The target is Arrestin-like N-terminal domain-containing protein.

Target sequence: MPADITIEVDYQNTQFTPGDTISGKLRWQAPRGENKIALRLFWFTSGRGTQEVEVIDELSWSTSQGSANFSFPLPHEPYSFAGSLIELTWALDAVFLPSEEASERFEFDLTPDGQKISLSPVQTAKTKEKKNKWFSVTNNRA

Starting minibinder: MKTEEEIINSPPFSKEFRKQVYEKIEDKEELLELLEEMLQALKKAYPDAELKEKVYKEEIEKLKKELEQ

Every structure described here is computed rather than measured, as is every gain, loss or tie in binding.

Incorporating P11D into the starting binder is predicted to reduce affinity. P11 sits in a binder loop, against the target's W43 and E54. The aspartate still touches W43, but it brings a negative charge close to the target's E52 and E54, so repulsion is the likely cost.

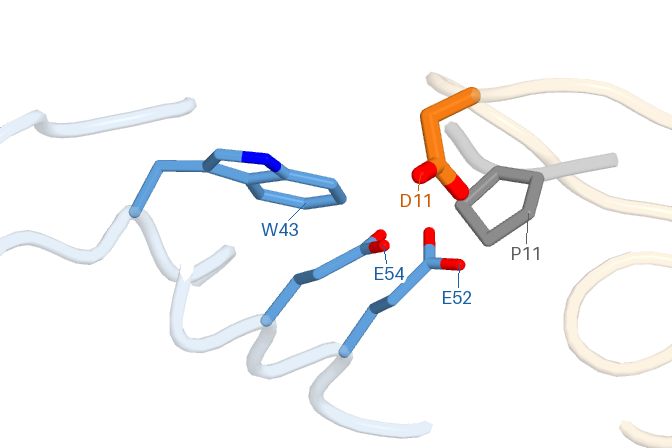
P11D beside target W43, E52 and E54, with the old side chain gray, the new one orange and target residues blue. These views use one predicted model apiece and draw its polar contacts as dashes; the description keeps to bonds found in a majority of the models.

Mutant Q20N is predicted to bind about as well as the starting design. In the binder's second helix, Q20 touches target T50 and hydrogen-bonds to it. The shorter asparagine keeps the contact without the bond, which suggests that this bond contributes little. The substitution is not kept.

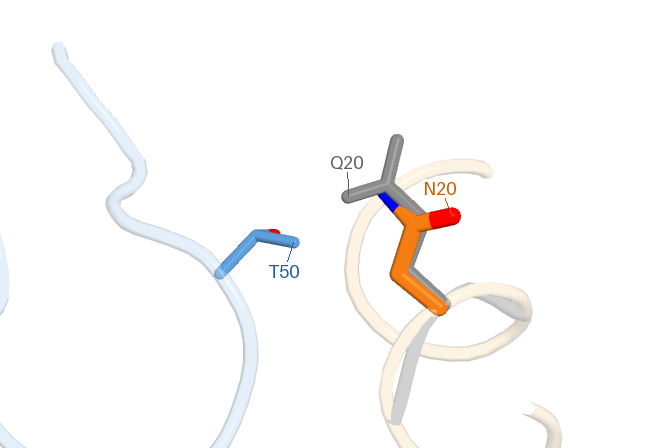
Q20N beside target T50.

According to the structural model, L34F increases binding. Leucine at this third-helix position lies against target R48 and I86, and phenylalanine also reaches L85, probably covering this hydrophobic stretch of loop more fully. Elsewhere, binder K24 and I25 gain contacts with target G49 and R48, while Q20 loses its hydrogen bond. This mutant becomes the best design so far.

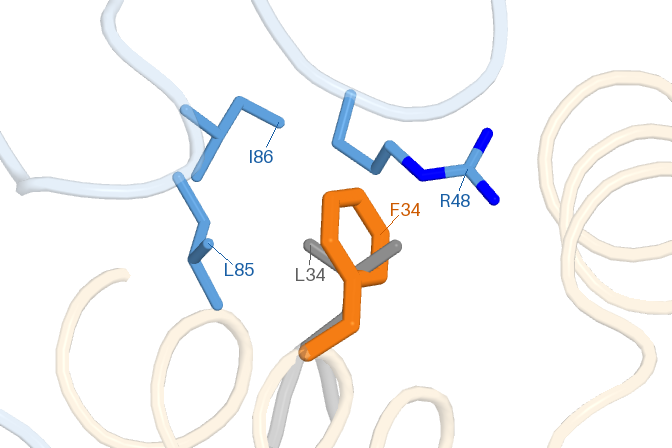
L34F with target R48, L85 and I86.

Adding P12V to that design is expected to lower affinity. The loop proline only grazes the target, whereas valine settles against target W43, P78 and L88. However, the binder shifts: its F13 and S14 lose their backbone hydrogen bonds to target E52, and F13 leaves target I86. The local gain apparently cannot pay for disturbing the neighbors, and proline stays.

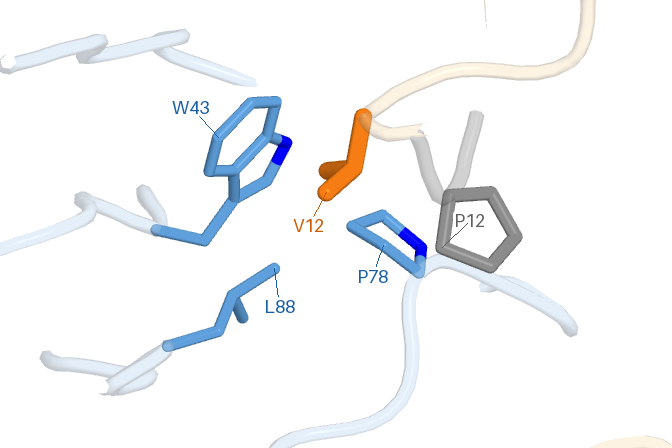
P12V with target W43, P78 and L88, the old binder overlaid on the new pose.

Mutant F17S is modelled as a weaker binder and is set aside. From the second helix, F17 spans target T50, E52 and I86, while serine reaches only E52. A small polar side chain presumably leaves empty the space that the ring fills.

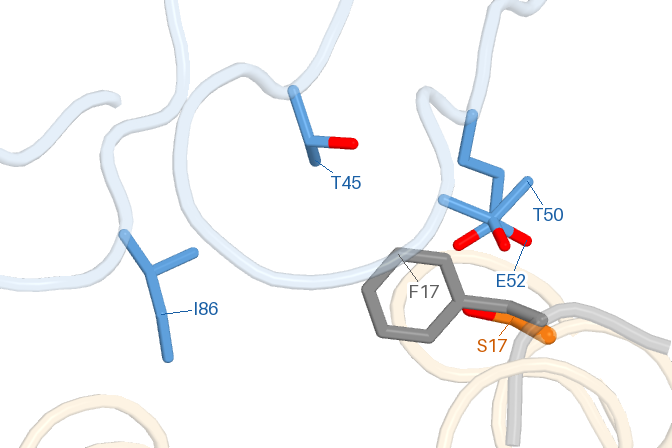
F17S with target T45, T50, E52 and I86.

In the model, F34M+A41L leaves binding essentially unaffected. Methionine keeps the contacts with target L85 and I86 but gives up R48. Farther along the third helix, leucine retains alanine's contact with target F81 and adds G83 and L119. A loss at one site may offset a gain at the other, but neither substitution is tested alone, and neither is carried forward.

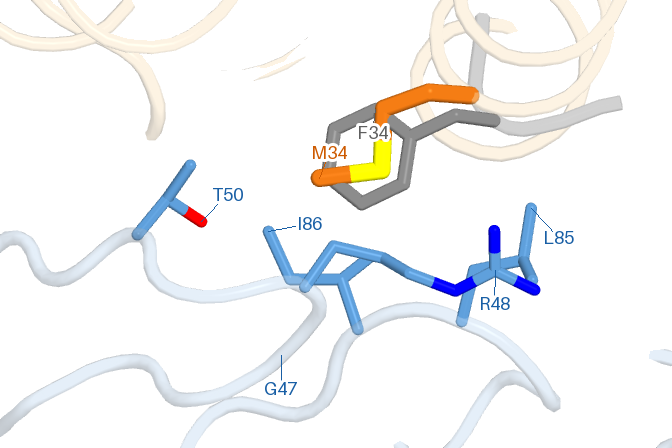
F34M with target G47, R48, T50, L85 and I86.

Incorporating F13L+E36N is predicted to reduce affinity. At loop position 13, leucine preserves the backbone hydrogen bond to target E52 but loses phenylalanine's contact with I86. In the third helix, N36 lacks the contact that E36 makes with target V122. Either loss could matter, and the pair is dropped.

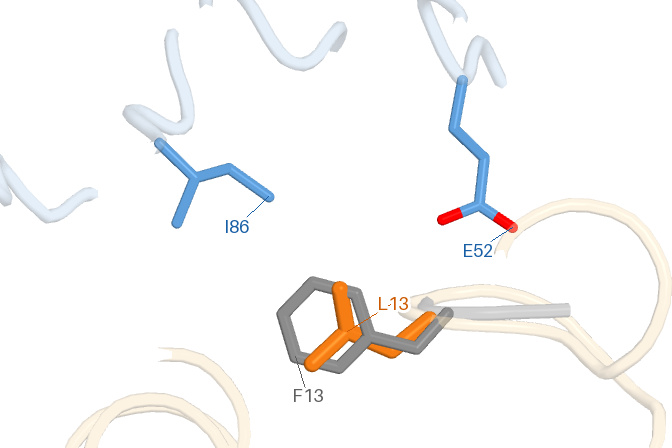
F13L with target E52 and I86, the old binder overlaid on the new pose.

Mutant Q20M+I25T is computed to bind more weakly than the best design so far. Methionine only brushes target T50, where glutamine rests against it, and threonine in the binder's loop loses isoleucine's contact with target R48. Binder K24 also parts from target G49, so the pair seems to loosen the hold on this whole segment.

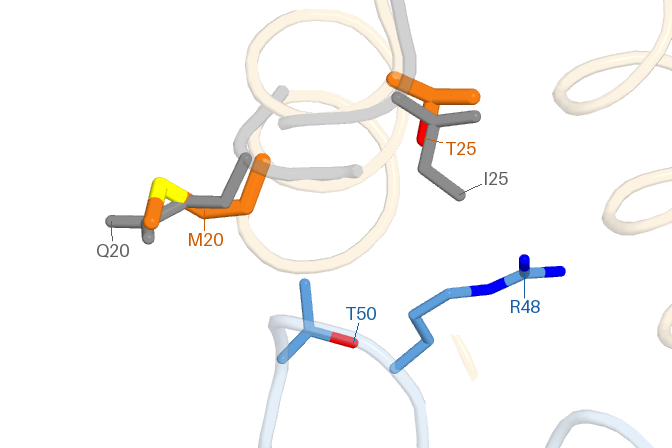
Q20M+I25T with target R48 and T50.

According to the structural model, F17Y+P47Q sharply decreases binding. Tyrosine keeps target T50 and E52 but trades I86 for Q51, perhaps because its hydroxyl is hard to accommodate near a hydrophobic surface. In the loop after the third helix, glutamine replaces proline's packing against target E77 and Y79 with a backbone hydrogen bond to E77. Both sites give up nonpolar contact, though the large drop cannot be assigned to either alone.

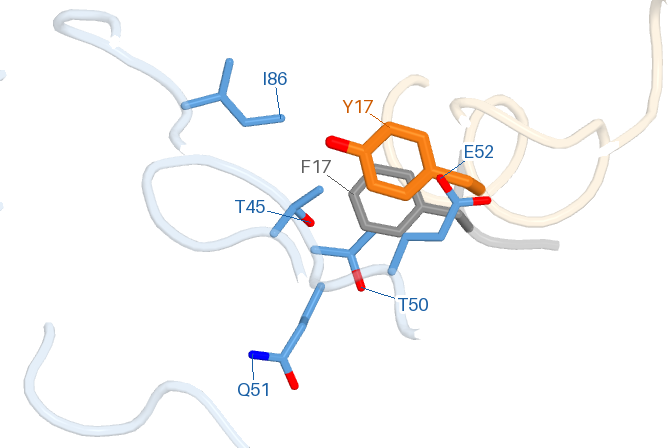
F17Y with target T45, T50, Q51, E52 and I86.

Incorporating P11L+F17L is expected to cut affinity greatly. L11 loses proline's contacts with target W43 and E54 and merely skims E52. L17 keeps target E52 but loses T50 and I86, just as serine does. Hydrophobicity alone thus seems insufficient to reproduce the ring's fit, although P11L may share the blame for the outcome.

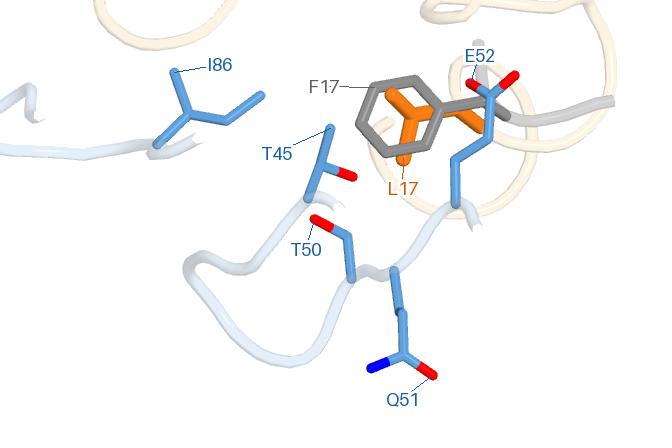
F17L with target T45, T50, Q51, E52 and I86.

Mutant Q20D behaves as a poorer binder in the prediction. Aspartate keeps the contact with target T50 and even adds hydrogen bonds to its side chain and backbone. Meanwhile, binder F17 loses target T50, binder K24 loses target G49, and binder A45 loses its backbone bond to target Y79. These losses may outweigh the new bonds and some added packing by binder P12 and F13, which is why a substitution must be judged across the whole interface.

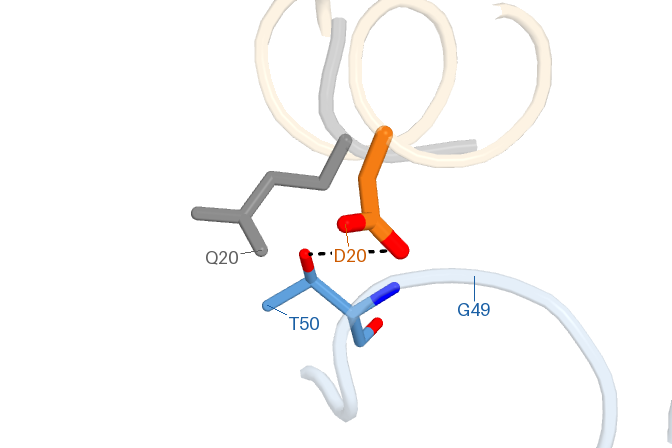
Q20D with target G49 and T50.

The model has E36W leaving binding about the same. Glutamate touches target V122, whereas tryptophan, for all its size, finds no lasting partner. Nearby, binder Q40 loses its contacts with target L119 and S120. The contacts do not explain why this costs so little. The best design so far still carries only L34F.

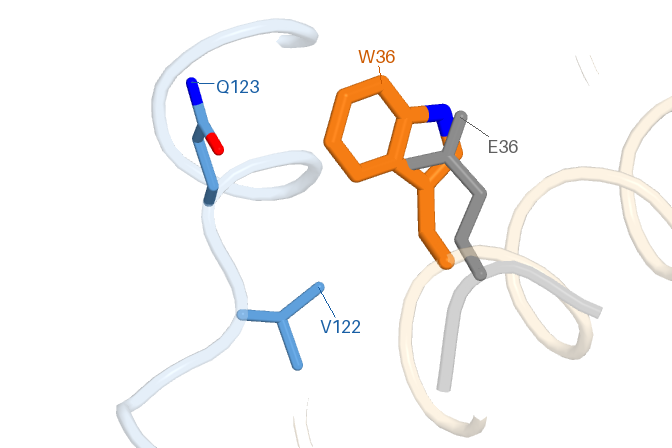
E36W with target V122 and Q123.

Incorporating E30Q+D48G is predicted to boost affinity. In the third helix, E30 forms a salt bridge with target R48. Glutamine instead lies against that arginine and makes a backbone hydrogen bond to it, while binder E33 takes over the salt bridge. The binder's loop residue D48 lightly touches target E77, and glycine has no lasting contact there. Fuller engagement of the arginine or relief of repulsion between the acids could explain the gain, but their shares cannot be separated. Both substitutions join L34F in the best design so far.

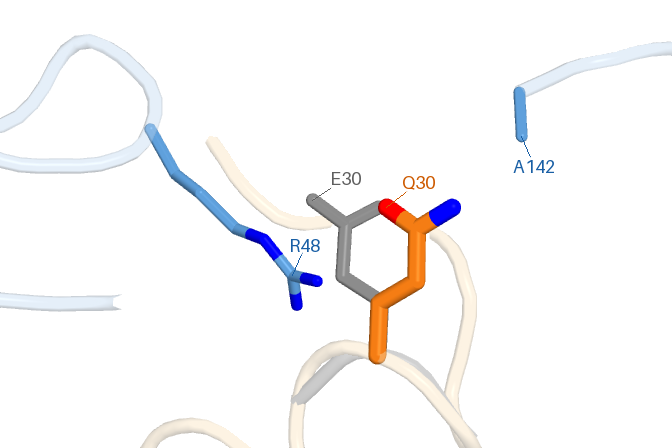
E30Q with target R48 and A142, the old binder overlaid on the new pose.

Mutant L67I is modelled as equivalent to that design and is not kept. Neither side chain at this fourth-helix position stays in touch with the target, which fits a neutral result. The salt bridge from binder E33 to target R48 disappears, hinting that it is not essential.

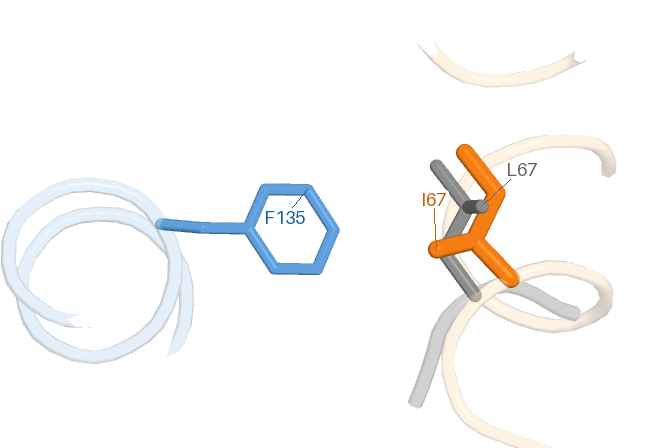
L67I with target F135, the old binder overlaid on the new pose.

According to the structural model, D27Q makes little difference to binding. This binder loop position has no persistent target contact with either residue, so its charge probably matters little to the interface. Aspartate stays.

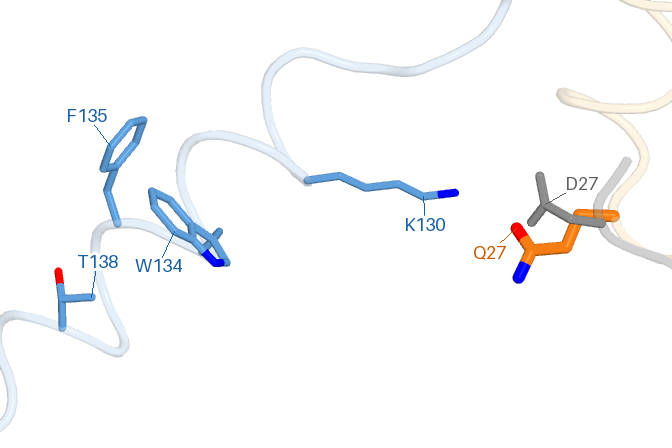
D27Q with target K130, W134, F135 and T138.

Incorporating F34I is predicted to reduce affinity. In the best design so far, F34 lies against target G47, R48, L85 and I86. Isoleucine retains only R48, and binder I25 loses its own contact with that arginine. The shorter, β-branched side chain probably cannot reach the hydrophobic patch that leucine, methionine and phenylalanine all touch.

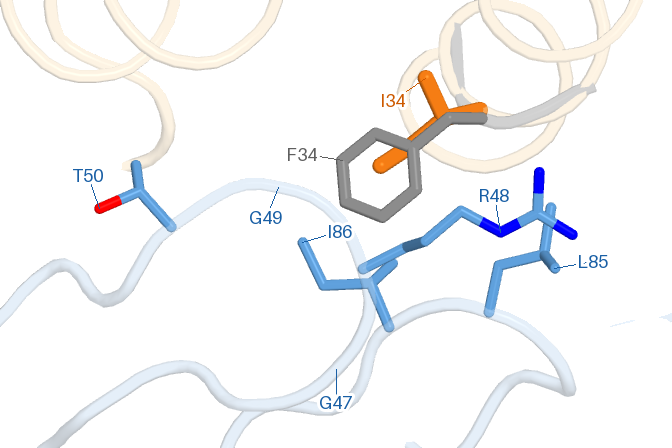
F34I with target G47, R48, G49, T50, L85 and I86.

The best design overall is E30Q+L34F+D48G. It is predicted to bind far better than the starting design, and its interface is modelled with confidence.

Final sequence: MKTEEEIINSPPFSKEFRKQVYEKIEDKEQLLEFLEEMLQALKKAYPGAELKEKVYKEEIEKLKKELEQ

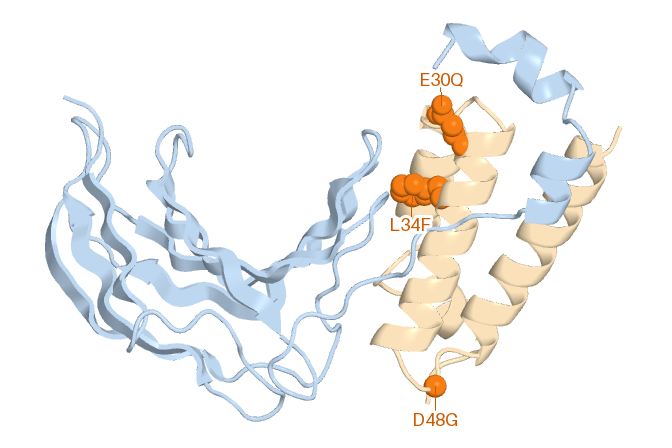
The final complex, with the target pale blue, the binder pale orange and the side chains that differ from the start as orange spheres.

Against this target, the predictions favor phenylalanines gathered around its I86. The evidence is clearest for binder F34, which also covers target L85, and for F17, which also reaches target T50 and E52. Support for F13 comes from a paired substitution and is less direct. Prolines are preferred over the alternatives tried at binder positions 11 and 12, beside target W43, in a loop where F13 and S14 make backbone hydrogen bonds to target E52. Neutral glutamine at 30, against target R48, is favored in combination with glycine at binder position 48.

Binder E37 hydrogen-bonds to the target backbone from S84 to I86, and binder Q40 and K44 bond to target S120 and S118, but these positions are never varied, so their importance is inferred from structure alone. Binder position 20 does best with an amide side chain, while 27, 36 and 67 tolerate the single substitutions tried. The predictions argue against aspartate at 11 or 20, smaller side chains in place of the rings, and new local contacts that come at the expense of existing backbone hydrogen bonds.